User: The target is a UPF0033 domain-containing protein from Candidatus Marsarchaeota group 2.

Target sequence: MPYSREVGRGVAVMSQESSGGVRVVDTRGMVCPYPSFEAARAFMQASSGEVIQLITDNEESARSSIPQLLERKGVEFKLEEKQGYWVITFRKP

Starting nanobody, numbered sequentially along the chain: QVQLAESGGGLVQPGGSLRLSCSASGGSGIIISMGWYRQAPGKQRELVASILAFFPPLTNYADSVKGRFTISRDNVEKRVYLEMNNLKPEDTAVYYCNADTISGEYWGQGTQVTVSS

Backbone model:
């Protein structure tokens, strides 16, 4: 993945590139509306070109509220269903 | 559903200040963020500032207003403010309040800000 940069030791820390890194936001265990708040927070914090992977086990957040929030921002995204959770991947414009 | 009402616009001299206010009413949607956009004649509407409606707050500003404008939100509220200092002629525009909710996006009717001698 061209967007990663390794940083940190002794703690599992996802690296973040200055212009295209991947930001992983794990919201599993959160109920509506909190995954949507965290999606919005990640979007606001990200640099242009940065990829965000948002993880949720809340079906309404994954299939409805987060996709709709991203669509209103004009942001393309990919929704992947896993076993017991979803991953939504999008890029900060 | 959600209704937004702006106030505080007006005519001001360059270097002056204005405070815009926006209140949200009606609807049952959970507000995710609120913000201000502006549209000058002949230009596209642009983001001025936004604020996350969840603690801890996070703000975002257009580069052209950083250091001059401050967005804030009432702690319990569906109300947002824009403090505009050191106003310039290029800040002249209709300013629109925006609320992005879990179920939809809402816009105010706009308030005119005119910066002129």
């Amino acid at each position: 993945m061209p967007y990663s940069r390794e940083v940190g030791r002794g703690v599992a820390v996802m690296s973040q590139e200055s212009s295209g890194g991947v930001r992983v936001v794990d919201t599993r265990g959160m109920v509506c509306p909190y995954p949507s708040f965290e999606a919005a927070r990640a979007f606001m914090q990200a640099s242009s070109g940065e990829v965000i992977q948002l993880i949720t086990d809340n079906e309404e957040s994954a299939r409805s509220s987060i996709p709709q929030l991203l669509e209103r921002k004009g942001v393309e995204f990919k929704l992947e269903e896993k076993q017991g959770y979803w991953v939504i991947t999008f890029r900060k414009p | 559903q959600v209704q937004l009402a702006e106030s505080g616009g007006g005519l001001v001299q360059p270097g002056g200040s204005l405070r815009l206010s926006c209140s949200a009413s009606g609807g049952s949607g959970i507000i995710i963020s609120m913000g201000w956009y502006r549209q000058a004649p002949g230009k596209q509407r642009e983001l001025v500032a936004s604020i996350l409606a969840f603690f801890p707050p996070l703000t975002n500003y257009a580069d052209s207003v950083k250091g001059r404008f401050t967005i804030s939100r009432d702690n319990v509220e569906k109300r947002v403010y824009l403090e505009m200092n050191n106003l310039k002629p290029e800040d002249t525009a209709v300013y629109y309040c925006n609320a992005d909710t879990i179920s939809g996006e809402y816009w105010g009717q706009g308030t005119q800000v005119t910066v002129s001698s």

Expert: Every structure and binding outcome here is predicted, and none is measured.

User: What does D100→E do in the nanobody's CDR3?

Expert: The modelled interface holds level, so the starting design remains the reference. Aspartate already forms salt bridges with the target's R72 and K73. Glutamate keeps that charge pairing and, being one carbon longer, also reaches target L69, with no net benefit here.

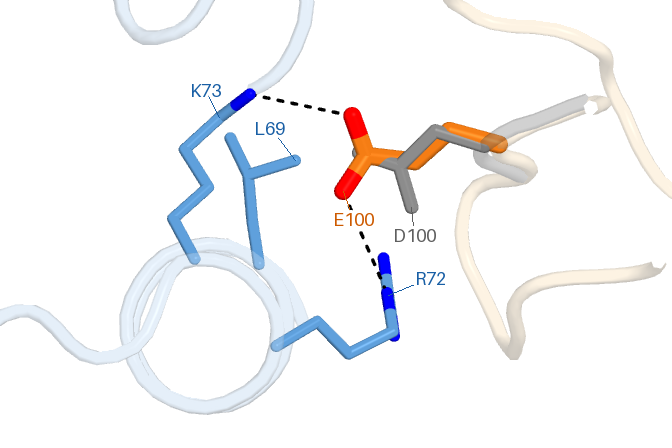
D100→E beside target L69, R72 and K73, with the old side chain gray, the new one orange and target residues blue. Throughout, dashed lines are the polar contacts of just the one model drawn; the text follows the consensus of the predictions, so the two can differ.

User: What about L52→Y in CDR2?

Expert: The modelled interface deteriorates sharply. Leucine rests against A40, R41 and M44 on a target helix, whereas with tyrosine the nanobody cannot be placed reliably. The larger, rigid ring may not fit a site that suits a compact aliphatic side chain.

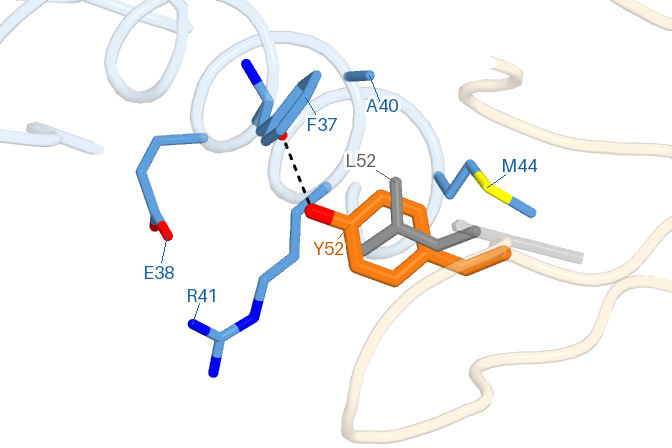
L52→Y with target F37, E38, A40, R41 and M44.

User: And S50→T, also in CDR2?

Expert: The modelled interface is essentially unchanged, and serine stays. Either residue only grazes target M44, so the extra methyl group seems to have little to work with. Binder E105 picks up contact with target R72, without changing the outcome.

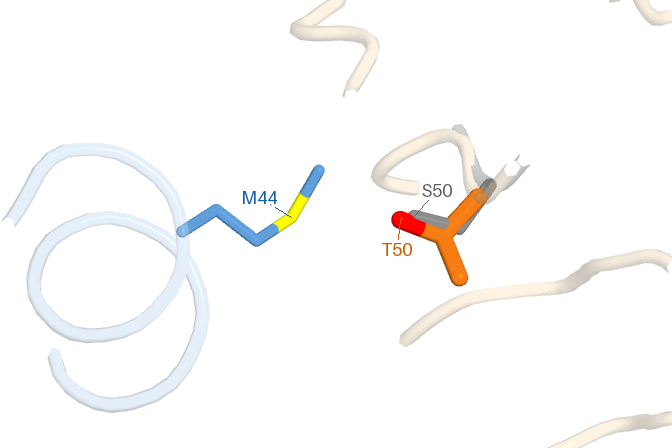
S50→T near target M44.

User: How does its neighbor fare with I51→F?

Expert: This design's modelled interface deteriorates. Both side chains have only marginal contact with target M44, so the contacts don't explain the loss. The aromatic ring might disturb the nanobody's own packing beneath CDR2.

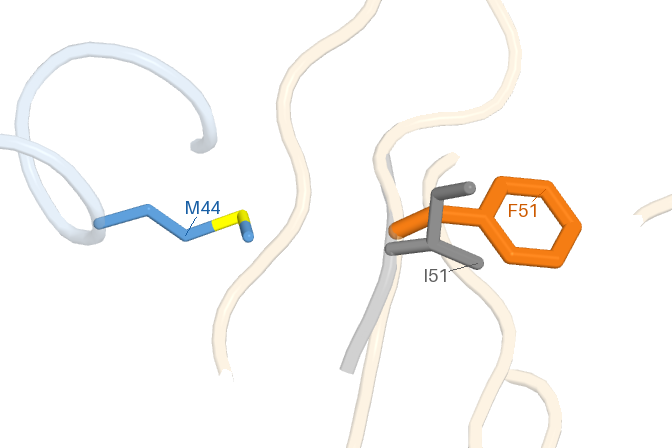
I51→F near target M44.

User: What happens with I30→L in CDR1?

Expert: The modelled interface deteriorates. Isoleucine lies against both P33 and F37 of the target, while leucine keeps only P33. The two are equally large and hydrophobic, which suggests that branching close to the backbone helps position 30 cover this nonpolar patch.

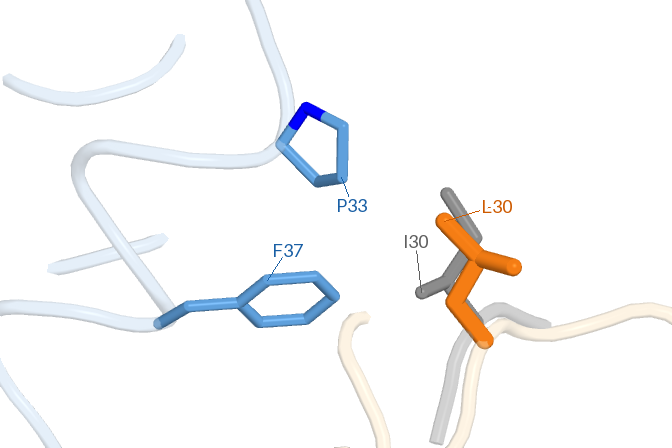
I30→L with target P33 and F37.

User: And the same substitution next door, I31→L?

Expert: Here the modelled interface improves, and this design becomes the reference. Residue 31 is at the fringe of target F37 before and after, and the contact changes lie elsewhere. Binder F54 trades target Y34 for R41, and framework N60 meets target M44. Meanwhile, binder P56 loses its backbone hydrogen bond to target R41, and binder I102 leaves target S65. The benefit is probably indirect, perhaps through how the loops settle.

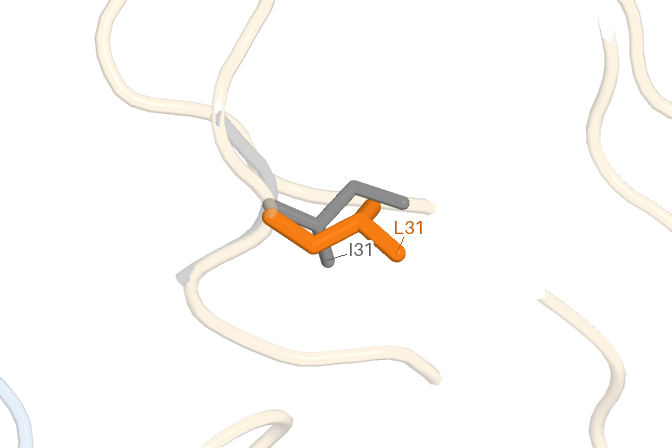
I31→L, with no target residue close enough to be drawn.

User: What does I102→A do in CDR3?

Expert: It makes the modelled interface deteriorate severely. Isoleucine sits against target P33, and with alanine the prediction finds no dependable binding arrangement. A lone methyl group probably leaves too much of that hydrophobic surface uncovered.

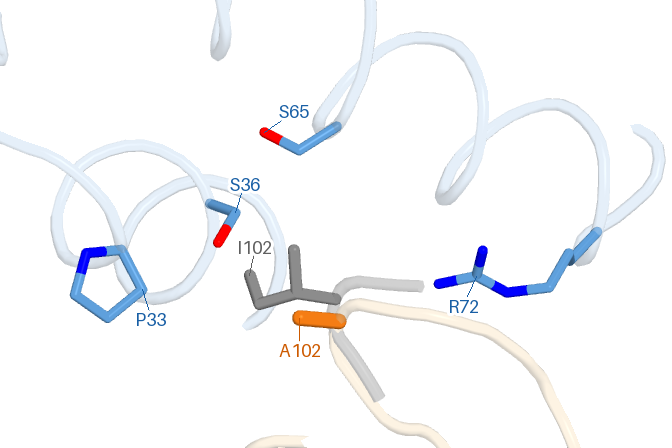
I102→A with target P33, S36, S65 and R72.

User: How about L58→V in CDR2?

Expert: The modelled interface deteriorates. Valine still touches target M44 and Q45, as leucine does, and binder P56 even recovers its backbone hydrogen bond to target R41. The contacts alone don't account for the result, though the shorter, beta-branched side chain may fit less snugly against the helix.

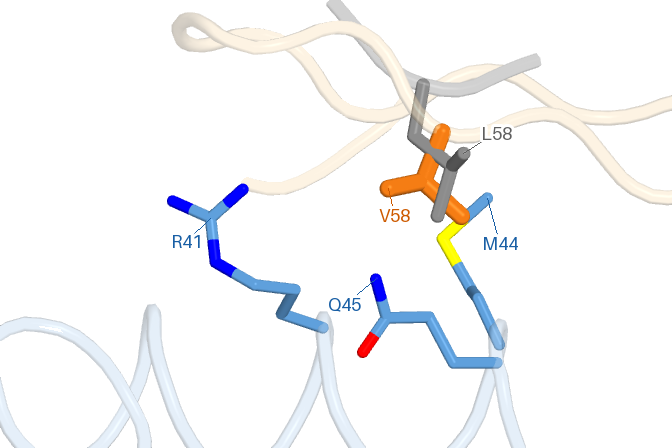
L58→V with target R41, M44 and Q45.

User: What does D100→E do now that L31 is in place?

Expert: This time the modelled interface improves, and E100 joins L31 in the reference. In this background, aspartate forms a salt bridge only with target R72. Glutamate pairs with both R72 and K73, and the backbone hydrogen bond from binder P56 to target R41 returns. The extra reach plausibly matters now because it restores a pairing that the starting design already had.

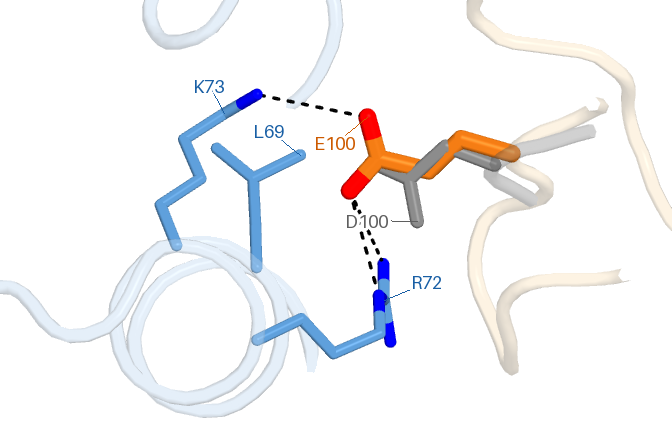
D100→E with target L69, R72 and K73.

User: What follows from L31→S in CDR1?

Expert: A large deterioration of the modelled interface. Serine, like leucine, hardly meets target F37, but the neighboring binder residue I32 loses its contact with that ring. A bulky hydrophobic residue at 31 may support the loop so that I32 faces the target, a role a small polar residue would fill poorly.

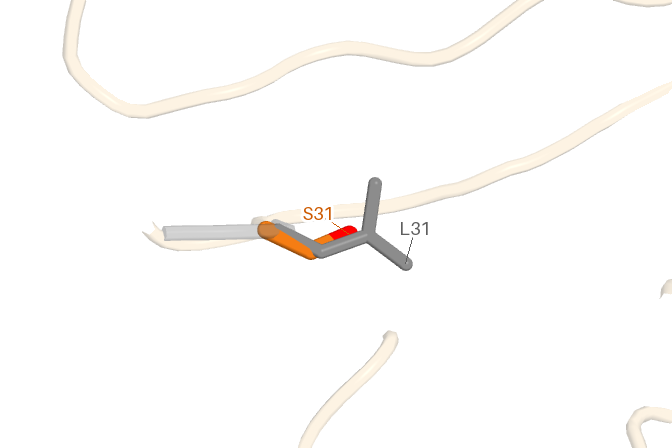
L31→S, with no target residue near enough to be shown.

User: And S103→N in CDR3?

Expert: The modelled interface neither improves nor deteriorates, so the reference keeps serine. Both residues only brush target Q68 and R72. Asparagine's amide can form hydrogen bonds, but it finds no partner on the target here.

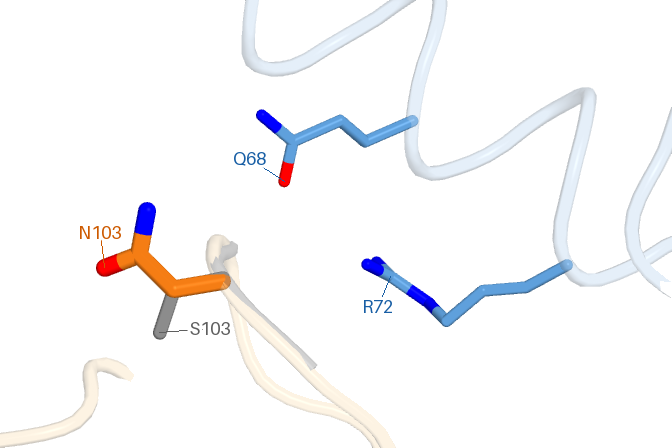
S103→N near target Q68 and R72, with the old binder laid onto the new pose.

User: What about L58→I in CDR2?

Expert: With isoleucine, the modelled interface deteriorates. It keeps leucine's contacts with target M44 and Q45 and adds R41. However, binder F55 and P56 lose their backbone hydrogen bonds to R41, and P56 no longer rests against it. Isoleucine and valine both branch at the beta carbon, so shape may matter here more than size.

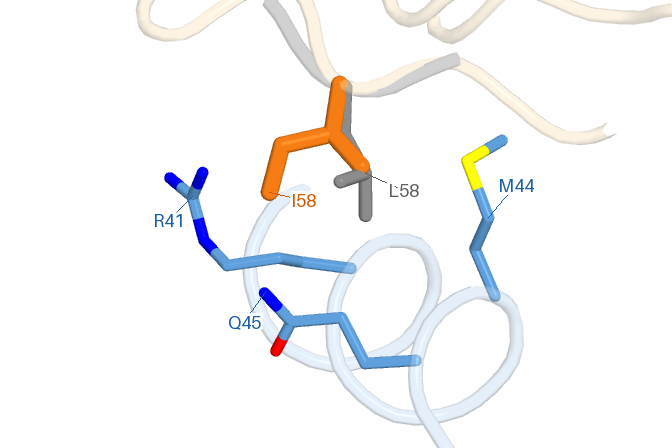
L58→I with target R41, M44 and Q45.

User: What happens with I30→G + I102→V, in CDR1 and CDR3?

Expert: Together they make the modelled interface deteriorate. Glycine gives up isoleucine's hold on target P33 and F37, leaving only a faint contact with F37. At 102, valine loses the close fit to P33 and a backbone hydrogen bond to target R72. CDR2 loosens too, with P56 leaving target R41 and L58 leaving target M44. Both substitutions remove hydrophobic bulk near P33, and this design cannot separate their effects.

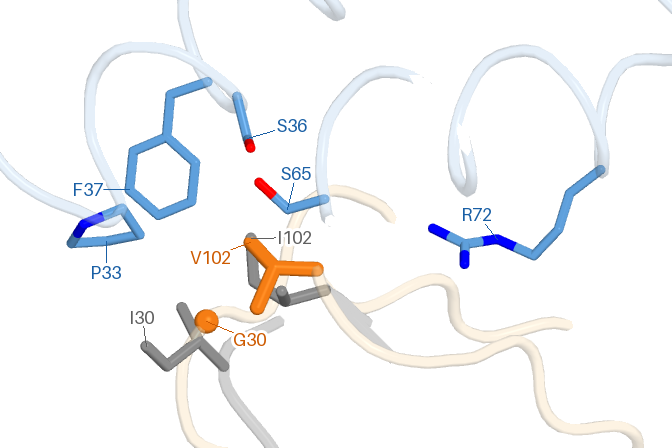
I30→G + I102→V with target P33, S36, F37, S65 and R72.

User: And T101→V + S103→H, both in CDR3?

Expert: The modelled interface improves, and both substitutions enter the reference. Valine keeps threonine's hydrogen bond to target R72, which uses the backbone and needs no hydroxyl. Where serine only skims the surface, histidine hydrogen-bonds to target E60 and Q68 and lies against S64 and S65. Binder E105 also gains contact with R72. Histidine's ring offers both polar nitrogens and a flat surface, which could explain why it engages where asparagine does not. Still, neither substitution is tested alone, so the gain belongs to the pair.

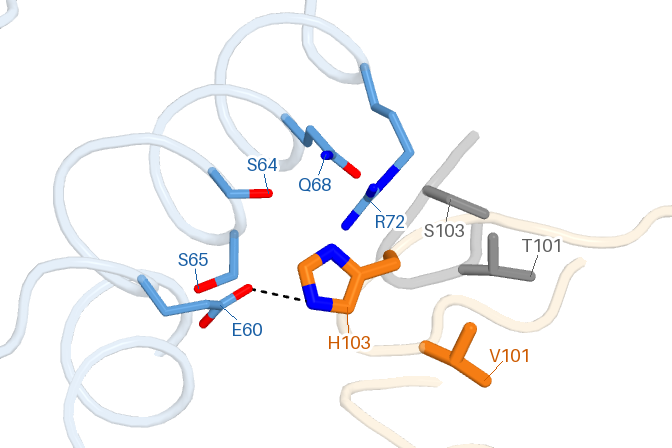
T101→V + S103→H with target E60, S64, S65, Q68 and R72.

User: How does L58→V fare against this reference?

Expert: Again the modelled interface deteriorates. Leucine now contacts only target Q45, while valine touches M44 as well, and binder L52 gains target A40. Against that, binder P56 loses contact with target R41. That loss is absent from the earlier valine design, so a general preference for leucine's shape is the more consistent reading.

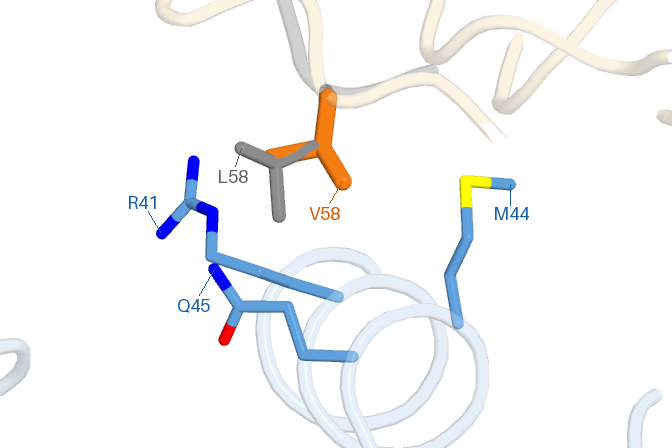
L58→V in the H103 background, with target R41, M44 and Q45.

User: And L52→Y in this background?

Expert: The modelled interface deteriorates steeply. Tyrosine keeps leucine's contacts with target R41 and M44 and adds a hydrogen bond to the backbone of F37. Around it, binder L58 gains R41 and I102 gains F37, but I30 leaves target P33, and F54 and P56 both leave R41. The ring appears to be accommodated only by shifting the surrounding loops, at a cost the new bond does not repay.

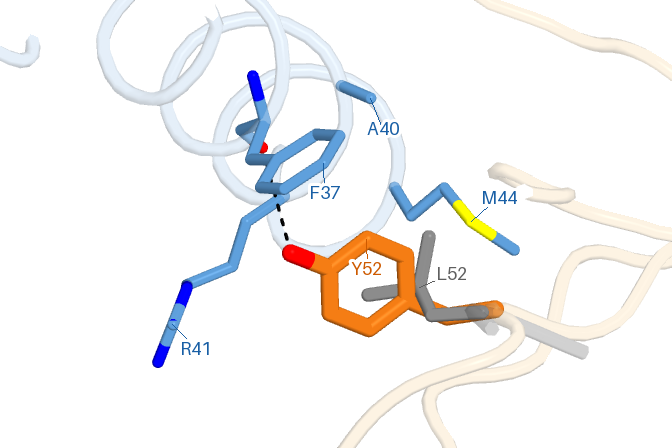
L52→Y with target F37, A40, R41 and M44.

User: What does I102→V do by itself?

Expert: It leaves the modelled interface about level, and the reference keeps isoleucine. The close contact with target P33 fades to light contact with P33, S36, S65 and R72, and binder P56 slips off target R41. Valine apparently retains enough bulk where alanine does not. This points toward I30→G as the main cost in the earlier pair, although the background differs.

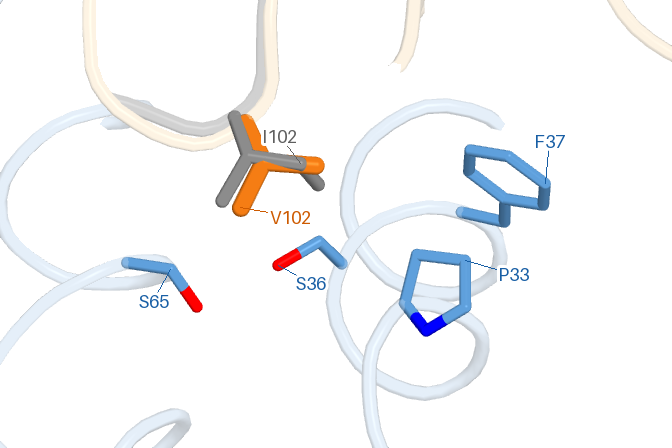
I102→V with target P33, S36, F37 and S65.

User: Which design is best overall?

Expert: The one carrying I31→L + D100→E + T101→V + S103→H. Its modelled interface improves greatly on the start and is predicted with confidence.

Its sequence is: QVQLAESGGGLVQPGGSLRLSCSASGGSGILISMGWYRQAPGKQRELVASILAFFPPLTNYADSVKGRFTISRDNVEKRVYLEMNNLKPEDTAVYYCNAEVIHGEYWGQGTQVTVSS

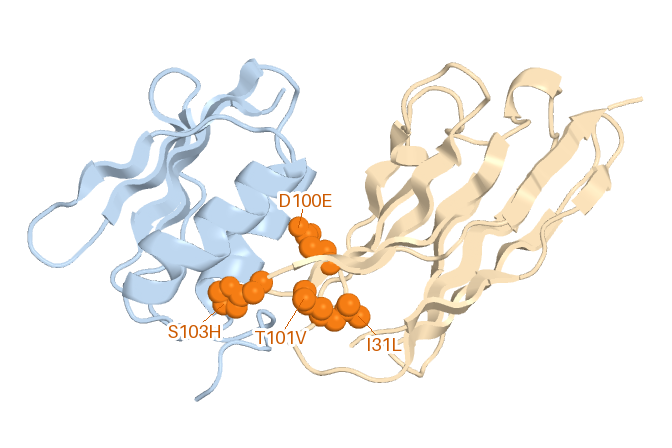
The whole final complex, with the target pale blue, the binder pale orange and the side chains that differ from the start as orange spheres.

User: What does this target want from a binder?

Expert: The predictions favor hydrophobic cover for the target's P33 and F37, supplied by binder I30, I32, F54 and I102. Isoleucine is preferred at 30, while 102 tolerates valine in the final background. Leucine at 31 seems to support this patch indirectly.

Along the target's R41, M44 and Q45, they favor leucine at binder positions 52 and 58, with F54, P56 and framework N60 completing the contact.

On the polar side, they favor glutamate at 100 to reach target R72 and K73, with the backbone of 101 and binder E105 also engaging R72. Histidine at 103, introduced together with valine at 101, meets target E60, S64, S65 and Q68.

The predictions disfavor aromatic rings at binder positions 51 and 52, beta-branched residues at 58, leucine and probably glycine at 30, serine at 31 and alanine at 102. They give little reason to pursue an added contact if it displaces those the neighboring residues already make.